The target is the YchJ-like middle NTF2-like domain-containing protein from Thalassotalea: MLCLCGSKQNENACCKRIVEGSRVANFPEQLMRSRYYSYAVKNVNYLCNTYTSPQKVASLKADISAWCQQTQWLKLVIHDAENISREEFMQRASNAQSSLLPTVTFSAFFIVDNVYCQMSEKSRFTVEDNQWRYESGDVIEQIEIAKLTRNSPCPCESGKKYKRCCMR

The starting nanobody, numbered sequentially along its chain: QVQLVESGGGLVQAGGTLKLSCAASGSNFFPPKMAWYRQAPGKQRELVASIFVIGLTDYADSVKGRFTISKDNAENTLYLRMNSLKPEDTAVYYCKASLFGLSTIESYWGQGTQVTVSS

Modelled complex:
């Protein structure tokens, strides 16, 4: 099956292996795509584990779990990605050559409460325990694209009505 | 850019009722999660109740059964109905909105409204 992150690769050559731990995300974009994949398959543990340590507050798991259960993720579009390898990032950080974190800018499309929504974010990443972690980000935009009714065309672009597709 | 304005606080006798409101402006999108927190003098700010956009609620044990959180998506307004008020409910009550990005969780806070419960 093609990866849900929209890379057009098989999931076993993409996010599934990263989320399962048999491959390591070497670039920020791979981590971001794996986090999107994890929202889509509702892998709460992976999402929580890929935040930096200061963000792992007591409420994190419950909040992420509740949000995953309420949302259905349909599409990811990468607009820009500042891909630097883990090794190169750690070398730059040890040399104090830059304090700027690499970013990935994207839009994600989802359904919540029968509303088709878009959110856009510029996410910043750092390395912790020799792994990429989500550090911080700016929400650029959140848009309600459409309220869906049973007979609406399904926003997943399956060609089916909503009631016969994502509403189920 | 979400701005939150609380209202409805005041002085009330024990056993009484108040209804707090929090108007959200600066966006036509109702925040994915909204909550009421409170802070009594000399204490840490604590969660009172929360509500997700789809209506899922949670309550602190100390207020469960007495307080009701609700929302009006059309008016972008969060409510807290407080019944059977006790002197220990005296606090500044704050509205919080959480915007969930794919990774980012941004929080916005109101300025607070004072609730004072006299014996």
């Amino acid at each position: 099956m093609l990866c849900l992150c929209g890379s057009k690769q098989n999931e076993n050559a993409c996010c599934k292996r990263i989320v399962e731990g048999s491959r390591v995300a070497n670039f920020p974009e791979q981590l971001m795509r794996s986090r999107y994949y994890s929202y889509a398959v509702k892998n709460v543990n992976y999402l929580c584990n890929t935040y930096t340590s200061p963000q792992k507050v007591a409420s994190l798991k419950a909040d992420i779990s509740a949000w995953c259960q309420q949302t259905q993720w349909l599409k990811l579009v990468i607009h820009d990605a500042e891909n630097i390898s883990r090794e190169e990032f750690m070398q730059r950080a040890s040399n104090a050559q830059s304090s700027l974190l690499p970013t990935v800018t994207f839009s994600a499309f989802f359904i919540v409460d029968n509303v088709y929504c878009q959110m856009s974010e510029k996410s910043r990443f750092t390395v912790e325990d020799n792994q990429w972690r989500y550090e911080s980000g700016d929400v650029i935009e959140q848009i309600e694209i459409a309220k869906l009714t049973r007979n609406s065309p399904c926003p997943c672009e399956s060609g089916k009505k909503y009631k016969r597709c994502c509403m189920r | 850019q979400v701005q939150l304005v609380e209202s409805g606080g005041g002085l009330v006798q024990a056993g009484g009722t108040l209804k707090l409101s929090c108007a959200a402006s600066g966006s036509n999108f109702f925040p994915p999660k909204m909550a009421w927190y409170r802070q009594a003098p000399g204490k840490q700010r604590e969660l009172v109740a929360s509500i997700f956009v789809i209506g899922l609620t949670d309550y602190a044990d100390s207020v469960k059964g007495r307080f009701t959180i609700s929302k009006d998506n059309a008016e972008n307004t969060l409510y807290l109905r407080m019944n059977s008020l006790k002197p220990e409910d005296t606090a500044v009550y704050y509205c919080k909105a959480s915007l969930f990005g794919l990774s980012t969780i941004e929080s916005y806070w109101g300025q607070g409204t004072q609730v004072t419960v006299s014996s």

All structures and binding outcomes described here were predicted by computation rather than measured.

## Variant 1: Val53Ala

Val53, in the nanobody's CDR2, only grazed target residues Gln70, Val112 and Asp113. With alanine there, the variant ranked worse and could not be placed reliably on the target. Such light contacts hardly explain the loss, though valine may have helped shape its loop.

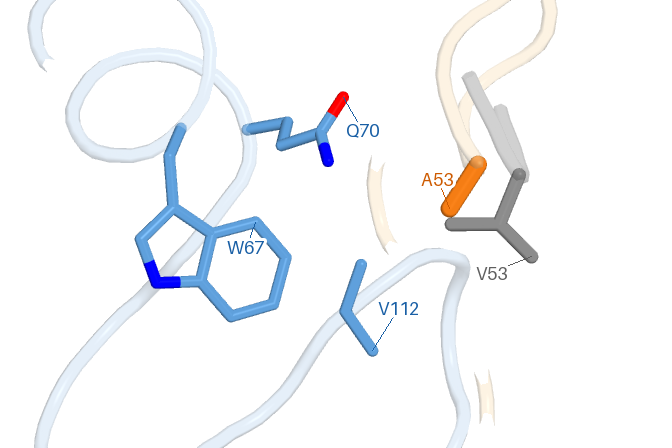
Val53Ala is shown near target Trp67, Gln70 and Val112, with the old side chain gray, the new one orange and target residues blue. These views use one predicted model apiece and draw its polar contacts as dashes; the discussion ignores those that don't recur across predictions.

## Variant 2: Phe52Thr and Leu102Glu

Phe52 in CDR2 rested against the target's helical Ala66 and Gln70. Leu102 in CDR3 sat among target Tyr36, Tyr39, Trp73, Phe106 and Met119. Predicted binding was far weaker after these swaps, and no dependable binding geometry emerged. Burying a charge in a largely aromatic pocket was probably costly, but the lost ring at position 52 could also have contributed.

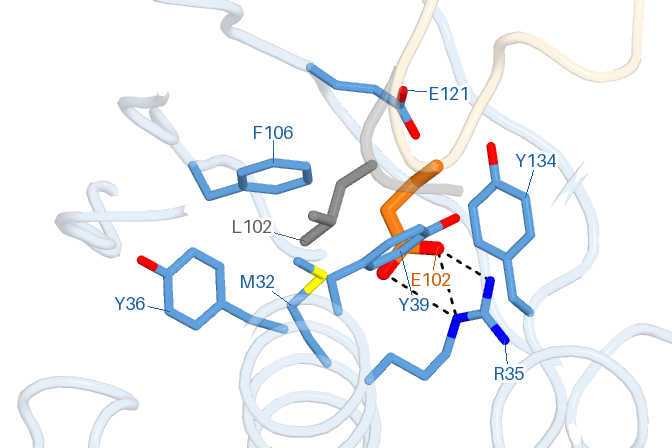
Leu102Glu is shown with target Met32, Arg35, Tyr36, Tyr39 and Phe106.

## Variant 3: Thr104Val

Thr104 in CDR3 hydrogen-bonded to target Glu121 and Tyr134 through both side chain and backbone, and touched Gly137 and Val139. The swap was expected to help, and this variant became the parent sequence.

Valine kept the backbone bond to Glu121 and lay against Glu121, Gly137 and Val139. Backbone bonds also appeared from binder Gly101 to target Trp67 and from binder Leu102 to target Arg35. Valine has nearly threonine's shape, so the hydroxyl's bonds may not have repaid the cost of removing it from water.

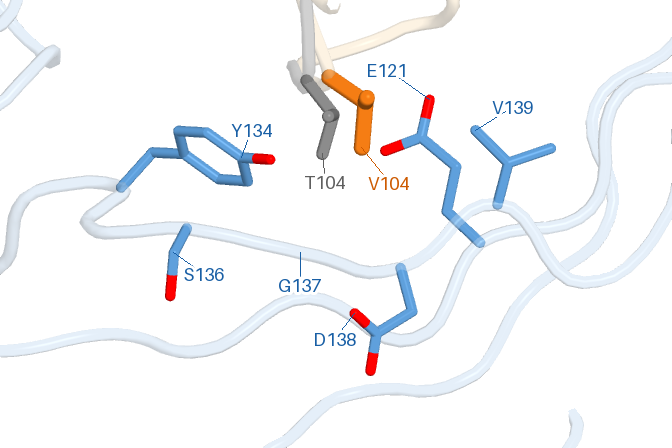
Thr104Val is shown with target Glu121, Tyr134, Gly137 and Val139.

## Variant 4: Ile54Thr and Ser103Phe

Ile54 in CDR2 leaned on target Gln70. Ser103 in CDR3 hydrogen-bonded to target Arg35, touched Tyr134 and made backbone bonds to Tyr51 and Glu121. The pair of swaps ranked worse than the parent sequence.

Thr54 added a hydrogen bond to Gln70, while Phe103 reached target Met32, Arg35, Tyr39, Phe106 and Tyr134 but gave up the bond to Arg35. A ring may have fitted this partly polar site poorly despite its wider contact.

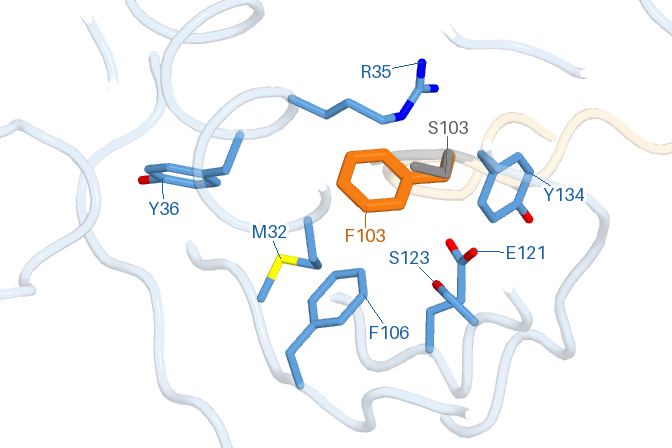
Ser103Phe is shown with target Met32, Arg35, Phe106, Glu121 and Tyr134.

## Variant 5: Ser103Phe

Here phenylalanine replaced Ser103, the hydrogen-bond partner of target Arg35, with no other change. This was predicted to destabilize the complex greatly, and the nanobody's placement became uncertain. The ring was therefore unfavorable by itself, perhaps through crowding and the lost bond. The contacts did not reveal why the penalty had been milder alongside Thr54.

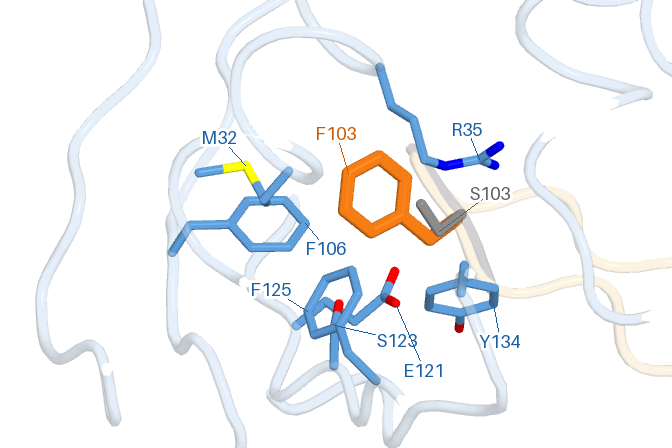
Ser103Phe is shown with target Arg35, Glu121, Ser123, Phe125 and Tyr134.

## Variant 6: Val53Tyr

Tyrosine replaced Val53, which lay just within reach of target Gln70, Val112 and Asp113. Predicted binding was essentially unchanged, and the parent sequence was retained.

Tyr53 settled against Val112 and Asp113 and hydrogen-bonded to target Glu144, while CDR3 traded some backbone bonds for others. This position apparently had room for a large side chain without rewarding the added contact.

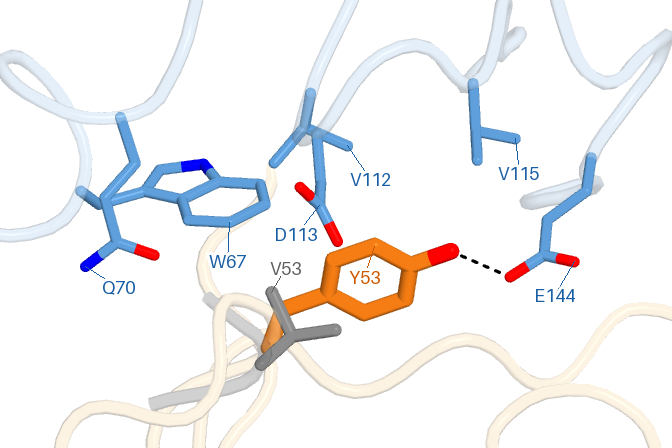
Val53Tyr is shown with target Gln70, Val112, Asp113 and Glu144.

## Variant 7: Ser103Ala and Val104Thr

These swaps removed the hydroxyl that bonded to target Arg35 and restored threonine where Val104 met target Glu121, Gly137 and Val139. Together they were expected to hurt.

Ala103 kept its backbone bonds but not the link to Arg35. Thr104 regained its side-chain bonds to target Glu121 and Tyr134, and binder Gly101 lost its bond to target Trp67. Since threonine had already ranked below valine, the loss could not be assigned to alanine.

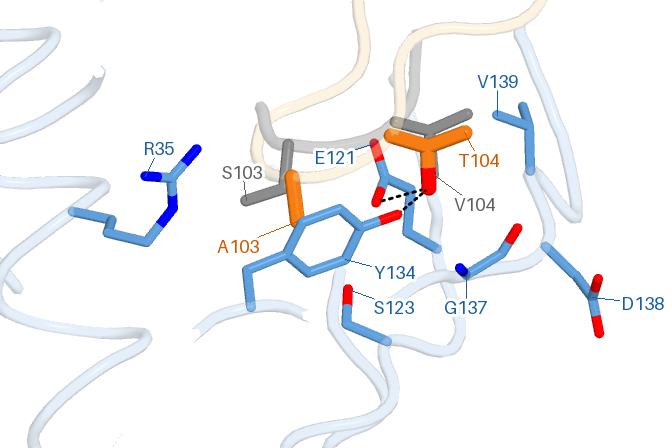
Ser103Ala and Val104Thr are shown with target Arg35, Glu121, Tyr134 and Val139.

## Variant 8: Phe52Met and Val53Asn

Phe52 covered target Ala66 and Gln70, and Val53 skimmed Gln70, Val112 and Asp113. The double swap ranked far worse and yielded no trustworthy complex. Flexible methionine may have been a poor substitute for a flat ring, or polar asparagine may have unsettled CDR2.

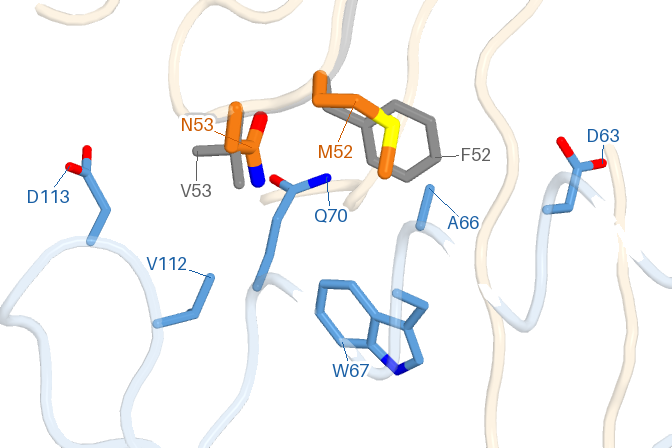
Phe52Met and Val53Asn are laid onto the earlier design's pose, near target Ala66, Gln70, Val112 and Asp113.

## Variant 9: Ser103Val and Ile105Ala

Ser103 bonded to target Arg35, while Ile105 in CDR3 brushed target Tyr51, Leu60 and Ile64. Predicted binding became much weaker with these swaps.

Val103 touched target Met32, Phe106, Ser123 and Phe125, among others, and Ala105 met Tyr51. However, position 103 lost its bonds to Arg35, Tyr51 and Glu121, and binder Leu102 lost its own to Glu121. The loop seemed to have shifted out of its hydrogen-bonding arrangement, and either swap could have been responsible.

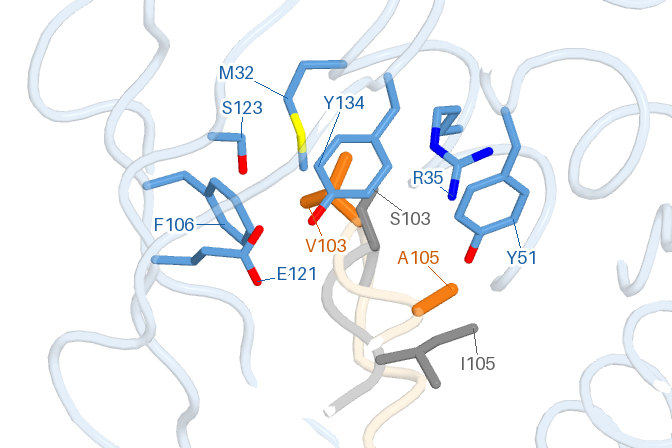
Ser103Val and Ile105Ala are shown with target Met32, Arg35, Tyr51, Glu121 and Tyr134.

## Variant 10: Phe100Trp and Leu102Tyr

Phe100 in CDR3 lay against target Asp63 and Trp67, and Leu102 filled the pocket of target Met32, Tyr36, Tyr39, Trp73 and Phe106. Enlarging both was expected to hurt badly, and the binding mode could not be established. Tyrosine may have overfilled the pocket, although the tryptophan could not be ruled out as the cause.

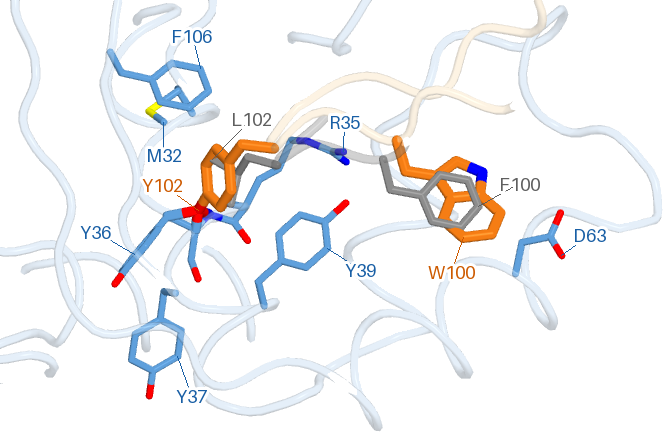
Phe100Trp and Leu102Tyr are shown with target Met32, Tyr36, Tyr39, Asp63 and Phe106.

## Variant 11: Gly101Asn

Gly101 in CDR3 made a backbone hydrogen bond to target Trp67. Asparagine in its place was predicted to destabilize the complex.

Asn101 touched target Met119, and its backbone bonded to target Tyr39 instead. Binder Leu102 and Val104 lost their bonds to target Glu121, and binder Ser103 lost its bond to target Arg35. The contacts gained probably did not offset this disturbance along the loop.

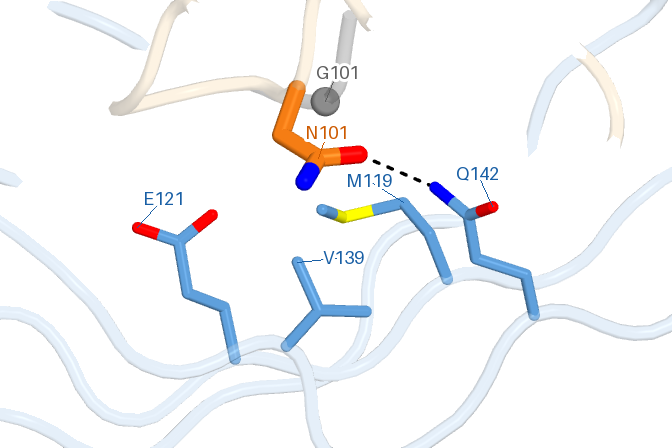
Gly101Asn is shown with target Met119, Glu121, Val139 and Gln142.

## Variant 12: Phe30Ile and Phe52Trp

Phe30 in CDR1 had no consistent contact with the target, and Phe52 touched target Ala66 and Gln70. With both swaps, predicted binding was stronger, and the variant became the new parent sequence.

Trp52 extended along the target helix to cover Asp63 and Trp67 as well, and the backbone of Ile30 bonded to target Glu144. The broader ring was a plausible source of the gain, but neither swap was tested alone.

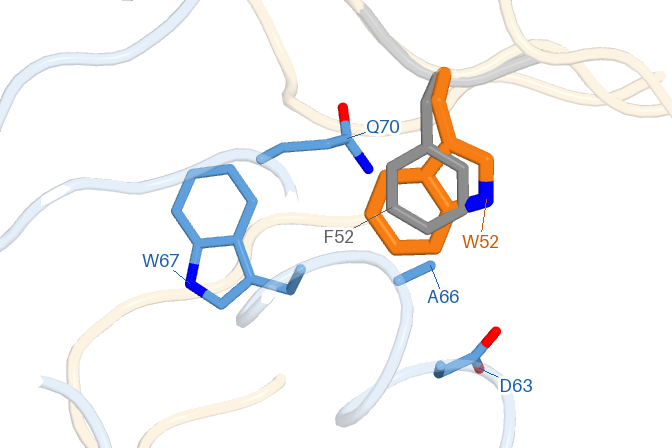
Phe52Trp is shown with target Asp63, Ala66, Trp67 and Gln70.

## Variant 13: Gly101Val and Glu106Phe

Gly101 bonded through its backbone to target Trp67, while Glu106 in CDR3 made only glancing contact with target Gly137 and Val139. This variant ranked worse.

The new Phe106 lay over target Gly137, Asp138 and Val139. Val101 touched target Met119 and Glu121 and, like asparagine before it, switched its backbone bond to target Tyr39. Binder Leu99 lost contact with target Val139 and Gln142. These rearrangements, from either swap, may have outweighed the added nonpolar contact.

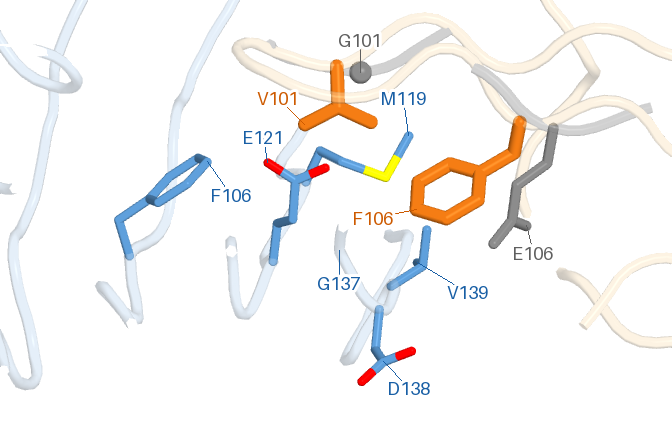
Gly101Val and Glu106Phe are shown with target Met119, Glu121, Gly137, Asp138 and Val139.

## Variant 14: Leu99Ser

Leu99 in CDR3 covered Met119, Val139 and Gln142 on the target's strands. Replacing it with serine weakened predicted binding. Ser99 scarcely reached Gln142, and the likely cost was leaving a largely nonpolar patch uncovered.

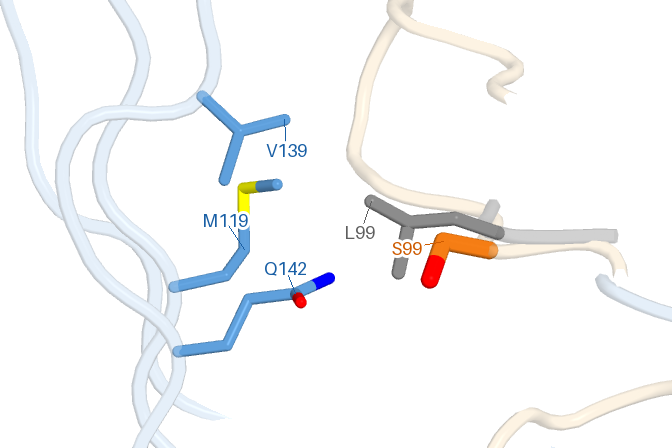
Leu99Ser is shown with target Met119, Val139 and Gln142.

## Variant 15: Phe29Ala and Leu99Asp

Phe29 in CDR1 contacted target Phe110, Cys117 and Gln142, beside the patch under Leu99. The swaps were predicted to destabilize the complex severely, leaving no well-defined arrangement of the two proteins. Both removed hydrophobic cover from the strands, and aspartate also brought a charge to that surface, which together may explain the size of the loss.

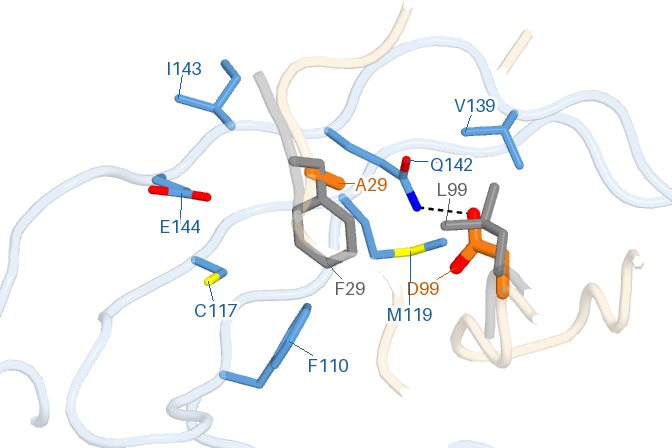
Phe29Ala and Leu99Asp are shown with target Phe110, Cys117, Met119, Val139 and Gln142.

## Variant 16: Gly101Tyr and Ser103Asn

Gly101 offered only its backbone bond to target Trp67, and Ser103 bonded to target Arg35, Tyr51 and Glu121. The variant ranked better and took over as the parent sequence.

Unlike asparagine or valine, Tyr101 kept the Trp67 bond. It covered target Met119, Val139 and Gln142, taking over from binder Leu99, and hydrogen-bonded to Gln142. Asn103 preserved serine's bonds, added one to target Ser123 and touched target Met32. Both swaps seemed to extend the interface without disrupting it, though their separate contributions remained unknown.

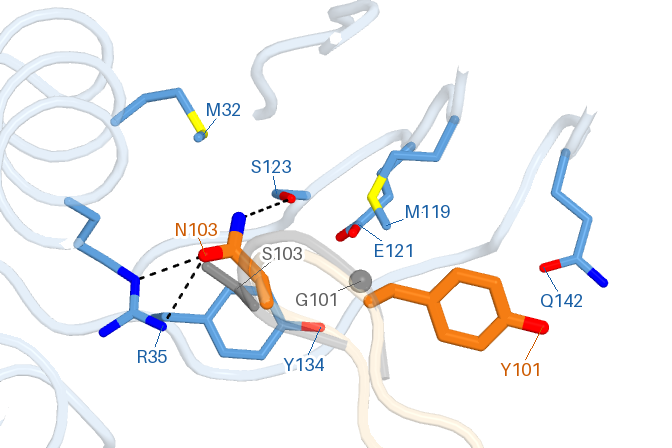
Gly101Tyr and Ser103Asn are shown with target Met32, Arg35, Met119, Ser123 and Gln142.

## Variant 17: Ile54Thr and Asn103Phe

Ile54 touched target Gln70, and the side chain of Asn103 bonded to target Arg35 and Ser123. Predicted binding was far weaker for this pair of swaps.

Thr54 again bonded to Gln70. Phe103 made broad contact but lost both side-chain bonds, and binder Leu102 drew away from target Met32 and Arg35. Given the earlier result for phenylalanine alone, the ring was the likelier cause.

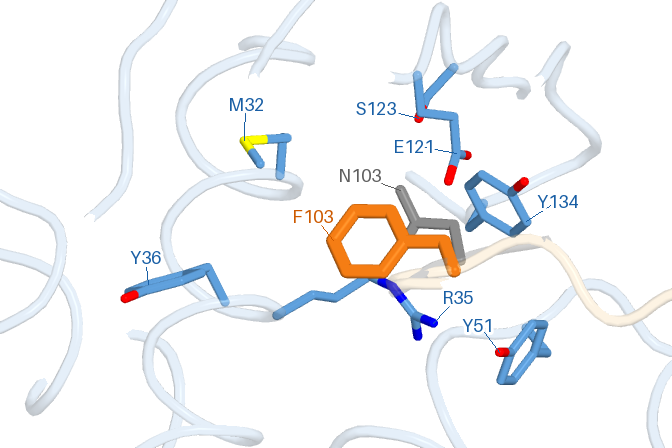
Asn103Phe is shown with target Met32, Arg35, Glu121, Ser123 and Tyr134.

## The resulting design

Variant 16 was the best overall, carrying Phe30Ile, Phe52Trp, Gly101Tyr, Ser103Asn and Thr104Val. It ranked far better than the starting nanobody, and its interface was predicted with confidence.

Its sequence was: QVQLVESGGGLVQAGGTLKLSCAASGSNFIPPKMAWYRQAPGKQRELVASIWVIGLTDYADSVKGRFTISKDNAENTLYLRMNSLKPEDTAVYYCKASLFYLNVIESYWGQGTQVTVSS

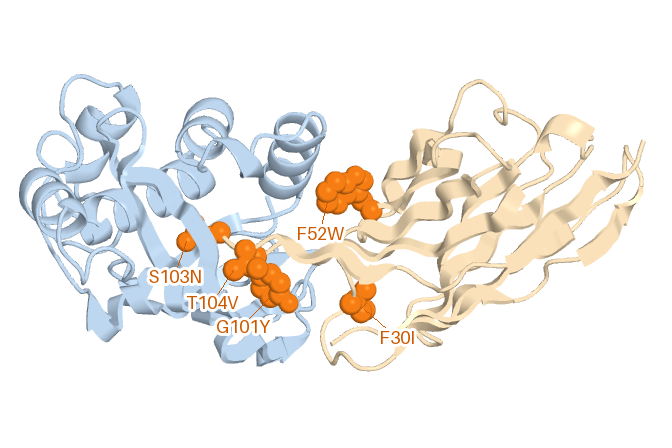
The final complex is shown with the target pale blue, the nanobody pale orange and the changed side chains as orange spheres.

## What the target wants from a binder

The predictions favored a CDR3 that combined hydrophobic packing with backbone hydrogen bonds to target Arg35, Tyr39, Tyr51, Trp67 and Glu121. Leucine at binder position 102 suited the aromatic pocket. Position 103 did best with a compact polar side chain, serine or asparagine, that could bond to Arg35. At 104, valine was preferred to threonine.

The target's patch of Met119, Val139 and Gln142 favored cover from binder Leu99 or Tyr101, with binder Phe29 alongside. The helix from Asp63 to Gln70 was best matched by aromatic rings at binder positions 52 and 100, accompanied by Pro32 against target Trp67 and a salt bridge from Lys33 to target Asp63. Binder position 53 accepted valine or tyrosine.

The predictions argued directly against phenylalanine at 103, alanine at 53, serine at 99 and asparagine at 101. Paired swaps also cautioned against a charge or a bulky ring at 102 and against losing the rings at 29 and 52. Added contacts generally ranked worse when they came at the expense of the hydrogen bonds holding CDR3 against the target.